The binder covers a patch of a DUF4286 family protein from Sphingomonadaceae that is made up of helices and adjoining loops. The surface mixes nonpolar side chains and exposed backbone with several polar and charged groups. The binder is a nanobody (VHH) of 120 residues, numbered sequentially along its chain rather than by an antibody scheme.

Target sequence: MASYILVVPSNAKPGQDEEYNRWYDDTHLGDLLAIPGVTKGRRFNADPASPSPPEANYLAIYEIEAEDGAEVLAELGRRAQAGEMEISPTLDTASARMMLYKAR

Starting nanobody sequence: QVQLQESGGGLVQAGGSLRLSCAASGRDFDDLNFAWFRQTPGKEREFVAAILSFGQFRLYADSVKGRLTISRGNAKNTVSLQMNVLKPDDTAVYYCAASEDNRPAKYDYWGQGTQVTVSS

Co-folded model of the target and the binder:
């Protein structure tokens, strides 16, 4: 068993932040938390105090407990490909990154 | 309205490599999920690989894992399928397909296909 975080910066499409945030908060976080191994999820705004520009305006961080974090990501991809997760048309999908870090 | 054009097919010897490309036009490339399917005569179309717009997830059929790599070239609005260690069983017509970013399971857009032939 190992601990990971999944770091997911993304943007809304221009002018669509309100609906994007509603979908993310009301639907998307829950869909990620339903994946076996995902234990927590929290969202953050880019902050103007940041010394370097954040990669995107919004960030989600998920905590994962699993023997192999790659299998958690594979299940996420399978659900997305199968249409089992709602993906809002307000998400700028090209901006989205998914970065996995393992606890030291 | 999305138009897809495959290229890069051809004849290759077993053990060789081939790179297929799919050029997309008519819509914002970044708003699309892409997949490759293949079909041999008399058989149903078989999923090969997908690259989702969300998170840039890459998915592969078990039969091709480790030998084929899907990638996305945003600067050229192309999707590629790098095919290594080719086998006669990989002989098929390969199709590029696309879906809307919020409907990744619904491939509404298809190319005409490109023939890949692997000789022993």
């Amino acid at each position: 068993m190992a601990s990971y975080i999944l770091v997911v910066p993304s943007n809304a499409k221009p002018g669509q932040d309100e609906e994007y945030n509603r979908w993310y908060d009301d639907t998307h976080l829950g869909d990620l938390l339903a994946i076996p191994g995902v234990t927590k999820g929290r969202r953050f705004n880019a902050d103007p105090a940041s010394p370097s520009p954040p990669e995107a305006n919004y960030l989600a961080i998920y905590e994962i407990e699993a023997e192999d974090g790659a299998e958690v990501l594979a299940e996420l991809g399978r659900r997305a490909q199968a249409g089992e997760m709602e993906i809002s048309p307000t998400l700028d999908t090209a901006s989205a990154r998914m970065m996995l870090y393992k606890a030291r | 309205q999305v138009q897809l054009q495959e290229s890069g097919g051809g004849l290759v010897q077993a053990g060789g490599s081939l790179r297929l490309s799919c050029a997309a036009s008519g819509r914002d490339f970044d708003d699309l999920n892409f997949a490759w399917f293949r079909q041999t005569p008399g058989k149903e179309r078989e999923f090969v690989a997908a690259i989702l717009s969300f998170g840039q997830f890459r998915l592969y059929a078990d039969s091709v894992k480790g030998r084929l790599t899907i990638s996305r070239g945003n600067a050229k609005n192309t999707v590629s399928l790098q095919m290594n260690v080719l086998k006669p069983d990989d002989t098929a017509v390969y199709y590029c397909a696309a879906s809307e970013d919020n409907r990744p399971a619904k491939y509404d857009y298809w190319g005409q296909g490109t023939q890949v032939t692997v000789s022993s």

All structures and outcomes here are computed predictions, and none has been measured. Each candidate carries one edit to the best design so far, called the reference, and is compared with it. The first reference is the starting nanobody, which the model cannot place on the target with confidence.

## Candidate 1: D101I

With D101I in place in CDR3, the target is predicted to be engaged far better than by the reference. The original aspartate has no reliable contacts to compare, but the complex now takes on a defined arrangement, with the isoleucine resting against target I87 and P89. These loop residues offer a nonpolar surface. An aspartate there would have to shed water without gaining a charged partner, which probably explains why a branched hydrocarbon suits the site better. The edit is carried forward.

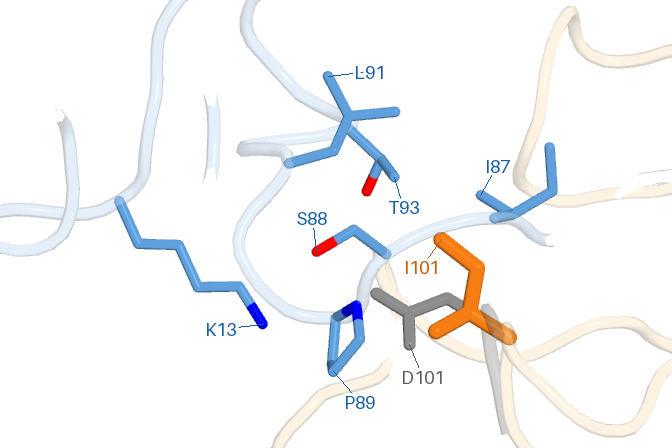
D101I is shown near target I87, P89 and L91, with the old side chain in gray, the new one in orange and the target's residues in blue. In every panel, a dashed line is a polar contact in that particular model; a bond that most other predictions lack is treated as absent in the text.

## Candidate 2: S53L

Per the model, S53L in CDR2 probably impairs recognition of the target severely. In the reference, the serine donates or accepts a hydrogen bond with target T93. With leucine, the nanobody no longer has a dependable position on the target. Leucine both removes the hydroxyl and adds bulk, so either lost bonding or crowding could be responsible. The serine stays.

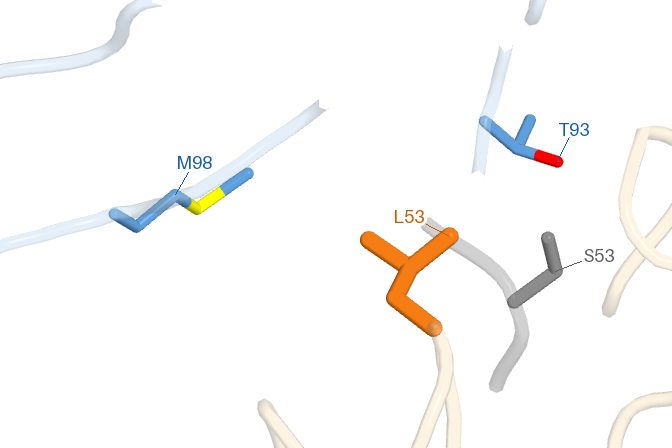
S53L is shown with target T93 and M98.

## Candidate 3: A105Q

Our model estimates that A105Q in CDR3 greatly boosts binding. The alanine only grazes target Q81, whereas the glutamine hydrogen bonds to the backbone and side chain of that residue and lies against target A82. Binder Y107 gives up its own hydrogen bond to Q81 in the process. Glutamine has reach and an amide that can both donate and accept, a plausible match for the polar groups exposed at the end of this target helix. The edit joins D101I in the reference.

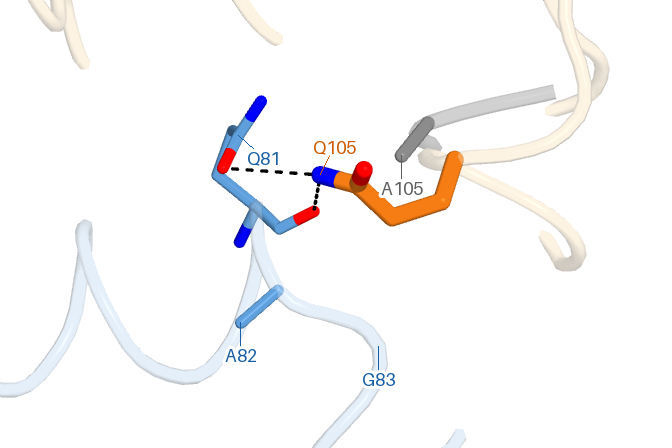
A105Q is shown with target Q81, A82 and G83.

## Candidate 4: S53A

With S53A in place, the modelled nanobody engages the target better than the reference does. In the current reference the CDR2 serine only brushes target T93, without the earlier hydrogen bond, and alanine makes similarly light contact. The contacts therefore do not explain the gain. The hydroxyl is evidently dispensable, however, which points to bulk as the likelier problem with leucine at this position. S53A is retained alongside D101I and A105Q.

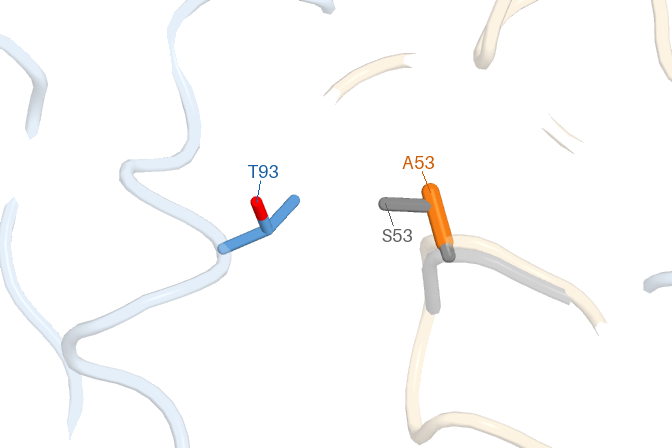
S53A is shown with target T93.

## Candidate 5: P104G

Per the model, P104G in CDR3 probably causes a large loss of target recognition. The proline sits against target Q81 and G83, while glycine barely reaches target A80 and Q81. Binder Q105 exchanges its side-chain hydrogen bonds for a bond between its own backbone and that of Q81. Binder I101 leaves target P89, and binder F54 picks up target M85. Proline restricts the backbone and glycine frees it, so the edit may remove both a packing surface and a brace for the loop. The reference is unchanged.

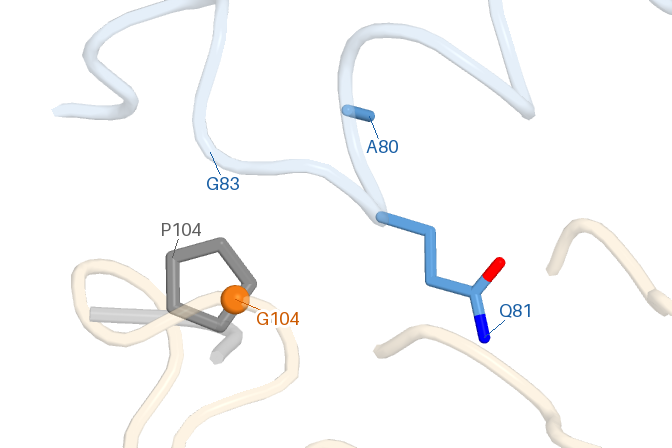
P104G is shown with target A80, Q81 and G83.

## Candidate 6: P104S

Our model estimates that P104S sharply diminishes binding. The serine forms a hydrogen bond to the backbone of target A80, and binder F54 again reaches target M85. However, the proline's packing against target Q81 and G83 is gone, as are the hydrogen bonds from binder Q105 to Q81. Glycine and serine both disturb the neighboring glutamine, which supports the inference that the proline ring holds this stretch of CDR3 in position. The proline is kept.

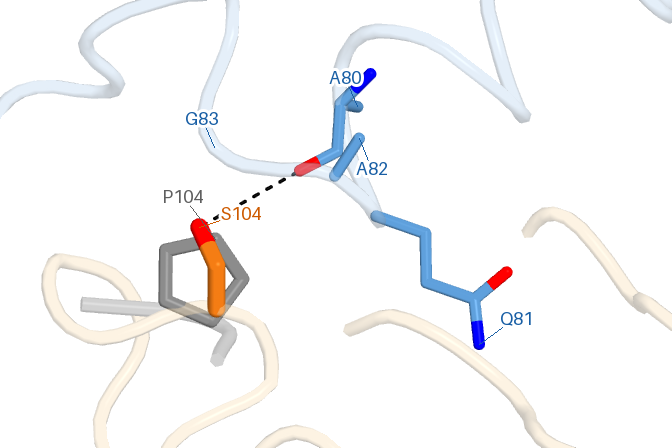
P104S is shown with target A80, Q81, A82 and G83.

## Candidate 7: Q105R

With Q105R in place in CDR3, predicted engagement of the target is worse than for the reference. Arginine still lies along target Q81 and A82, but it makes none of the glutamine's hydrogen bonds to Q81. Its side chain is longer, positively charged and able only to donate hydrogen bonds, and it finds no acidic partner here. Being polar appears to be insufficient without the right geometry. The edit is not adopted.

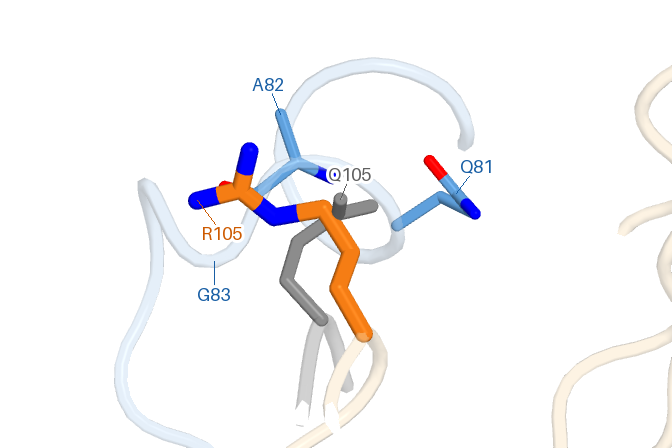
Q105R is shown with target Q81, A82 and G83.

## Candidate 8: Q105L

Per the model, Q105L probably weakens recognition of the target a great deal. Leucine is close to glutamine in size but cannot hydrogen bond through its side chain. It makes only glancing contact with target Q81 and loses target A82. Elsewhere, binder I101 comes off target P89 while binder F54 gains target M85. Nonpolar bulk seems a poor substitute for an amide at this helix end, and the reference stands.

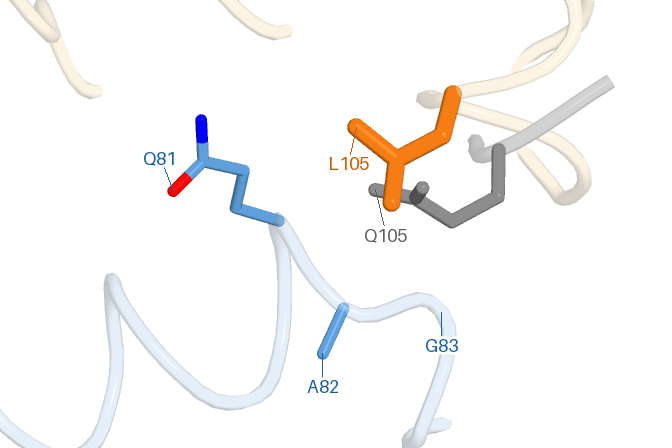
Q105L is shown with target Q81, A82 and G83.

## Candidate 9: L59F

Our model estimates that L59F in CDR2 leaves binding about the same. The leucine contacts target Q81, and the larger phenylalanine extends that contact along the helix to target G77 and R78. At the same time, binder Q105 loses its packing on target A82 and its hydrogen bond to the Q81 side chain, though it keeps the bond to the backbone. The gain and the losses may offset each other. The reference keeps leucine.

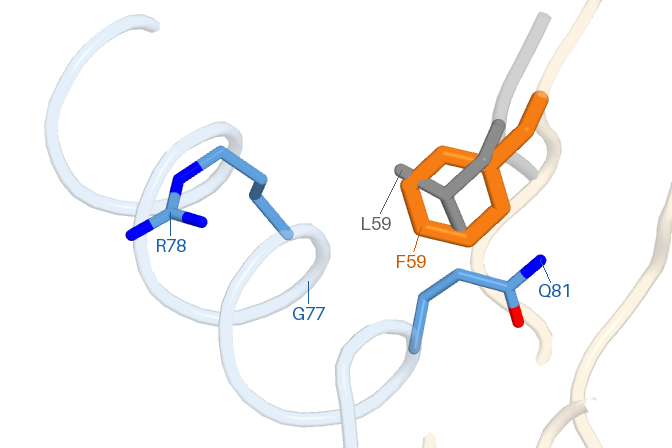
L59F is shown with target G77, R78 and Q81.

## Candidate 10: F57L

With F57L in place in CDR2, the target is expected to be engaged far worse than by the reference. Leucine touches the same target residues as phenylalanine, namely L76, G77 and M98, so the identity of its partners does not explain the drop. The surrounding interface shifts: binder L52, F54 and L59 gain contact with target G77, M85 and R78, respectively, while binder I101 loses target P89 and binder Q105 loses its bond to the side chain of target Q81. A glycine leaves a flat spot on a helix, and an aromatic ring may cover that spot more closely than leucine can. Phenylalanine remains.

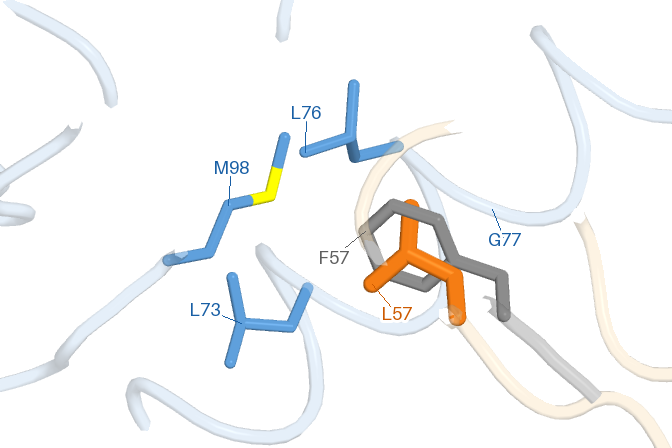
F57L is shown with target L73, L76, G77 and M98.

## Candidate 11: F54S

Per the model, F54S in CDR2 probably does severe damage to recognition of the target. The phenylalanine nestles among target H28, L76, A80, I87 and M98, a mostly nonpolar cluster that draws on separate parts of the chain. With serine, the model finds no trustworthy arrangement of the complex. A small polar side chain would leave this space unfilled, suggesting that the ring serves as an anchor. The edit is discarded.

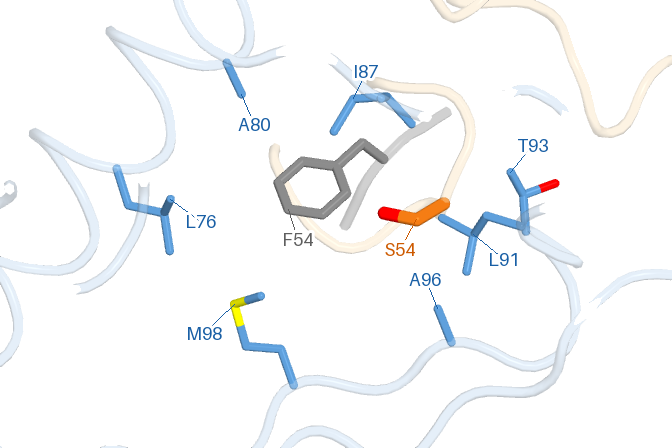
F54S is shown with target L76, A80, I87 and M98.

## Candidate 12: N102T

Our model estimates that N102T in CDR3 makes little difference to binding. The asparagine skims target I87 and P89, whereas threonine settles against P89 as neighboring binder I101 lets go of it. Binder F54 gains target M85, and binder Q105 loses its hydrogen bond to the side chain of target Q81. Threonine may simply take over some of the isoleucine's packing. As with L59F, losing the bond to the Q81 side chain is compatible with an unchanged prediction. The asparagine is kept.

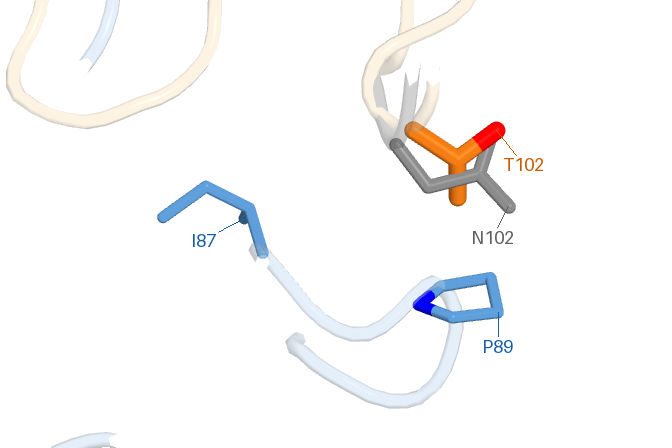
N102T is shown with target I87 and P89.

## Candidate 13: Q105Y

With Q105Y in place, modelled engagement of the target falls far below that of the reference. The tyrosine lies against target A82 and G83 and forms no hydrogen bond with target Q81. Its hydroxyl sits at the end of a rigid ring and probably cannot reach the positions that the amide occupies. Alanine, arginine, leucine and tyrosine all lack the glutamine's bonding to Q81, and all fare worse. The reference does not change.

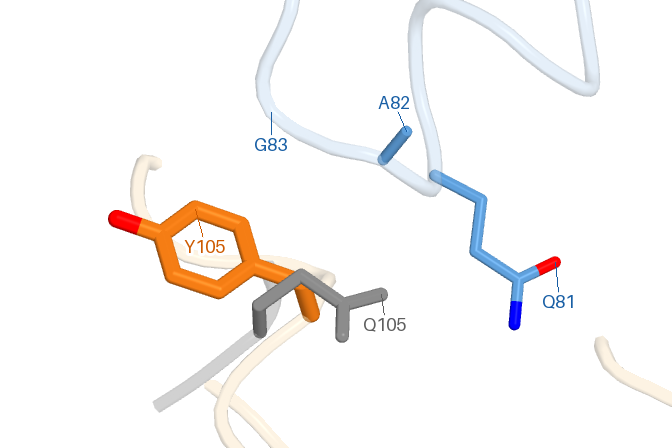
Q105Y is shown with target Q81, A82 and G83.

## Candidate 14: A53M

Per the model, A53M in CDR2 probably impairs recognition of the target heavily. The alanine's faint contact with target T93 gives way to an equally faint one between methionine and target I87. The larger change is next door, where binder F54 loses target H28, A80 and I87 and contacts target A94 instead. Binder I101 also gains target T93. Together with the leucine result, this suggests that a large side chain at position 53 does not fit and can unseat the adjacent ring. Alanine stays.

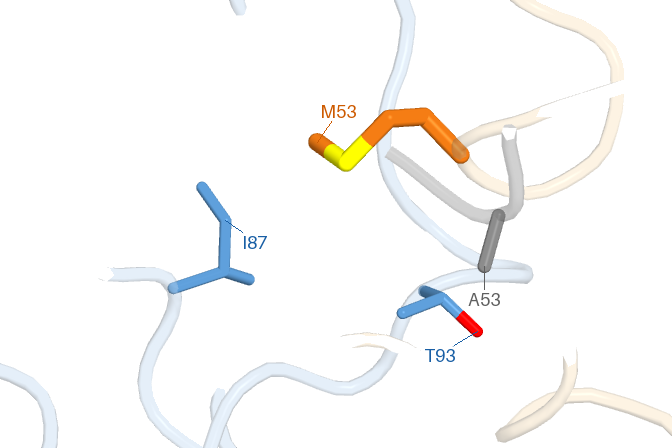
A53M is shown with target I87 and T93.

## Candidate 15: L32Y

Our model estimates that L32Y in CDR1 does not appreciably change binding. Neither leucine nor tyrosine keeps up any contact with the target. The position appears to lie outside the interface, where a larger, more polar ring has little to gain or disrupt. The edit is not carried forward.

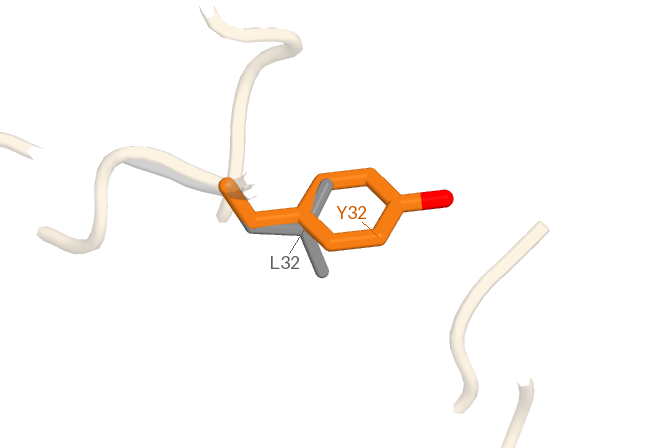
L32Y is shown with no target residue close enough to be drawn.

## Candidate 16: F54M

With F54M in place in CDR2, the target is predicted to be engaged much less well than by the reference. Methionine keeps contact with target I87 and M98 but loses target H28, L76 and A80, and binder I101 slips off target P89. Unlike serine, it preserves a defined complex. Its slender, flexible chain nevertheless seems unable to span the space that the ring fills, so nonpolar character alone is probably not enough. Phenylalanine is retained.

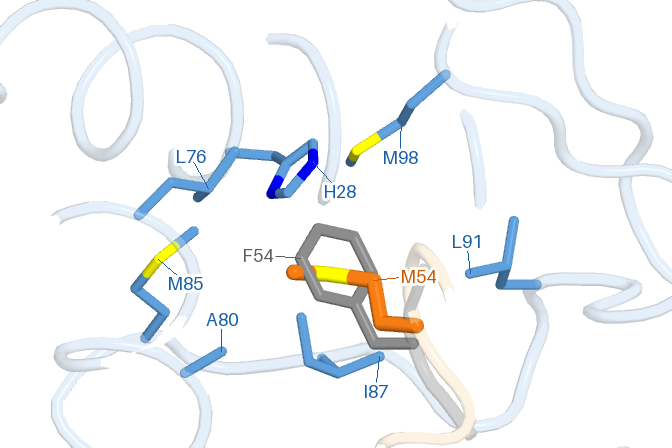
F54M is shown with target H28, L76, A80, I87 and M98.

## The resulting design

The best design overall is candidate 4, which carries S53A, D101I and A105Q. It is predicted to bind far better than the starting nanobody, and its interface is modelled with confidence.

Final nanobody sequence: QVQLQESGGGLVQAGGSLRLSCAASGRDFDDLNFAWFRQTPGKEREFVAAILAFGQFRLYADSVKGRLTISRGNAKNTVSLQMNVLKPDDTAVYYCAASEINRPQKYDYWGQGTQVTVSS

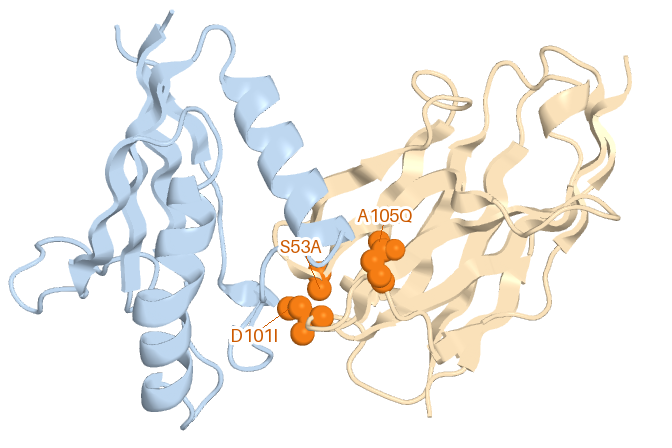
The whole final complex is shown with the target in pale blue, the binder in pale orange and the side chains that differ from the start as orange spheres.

## What the predictions favor

In CDR2, the predictions favor aromatic rings at binder positions 54 and 57. F54 fills the space among target H28, L76, A80, I87 and M98, and F57 covers target L76, G77 and M98. Position 53 is best kept small, with alanine preferred to serine.

In CDR3, they favor a nonpolar side chain such as isoleucine at position 101, against target I87 and P89. Proline is preferred at 104, against target Q81 and G83, and glutamine at 105, where it can hydrogen bond to target Q81.

Other binder residues complete the modelled interface but are untested by any edit: the backbone of D30 hydrogen bonds to target T93, D31 forms a salt bridge with target K13, and L52 rests on target A80 and Q81. Positions 32, 59 and 102 each tolerate the one substitution tried, without a predicted gain.

The predictions argue against bulk at 53, smaller or more flexible replacements for the rings at 54 and 57, aspartate at 101, loss of the proline at 104, and side chains at 105 that cannot reproduce the glutamine's hydrogen bonding.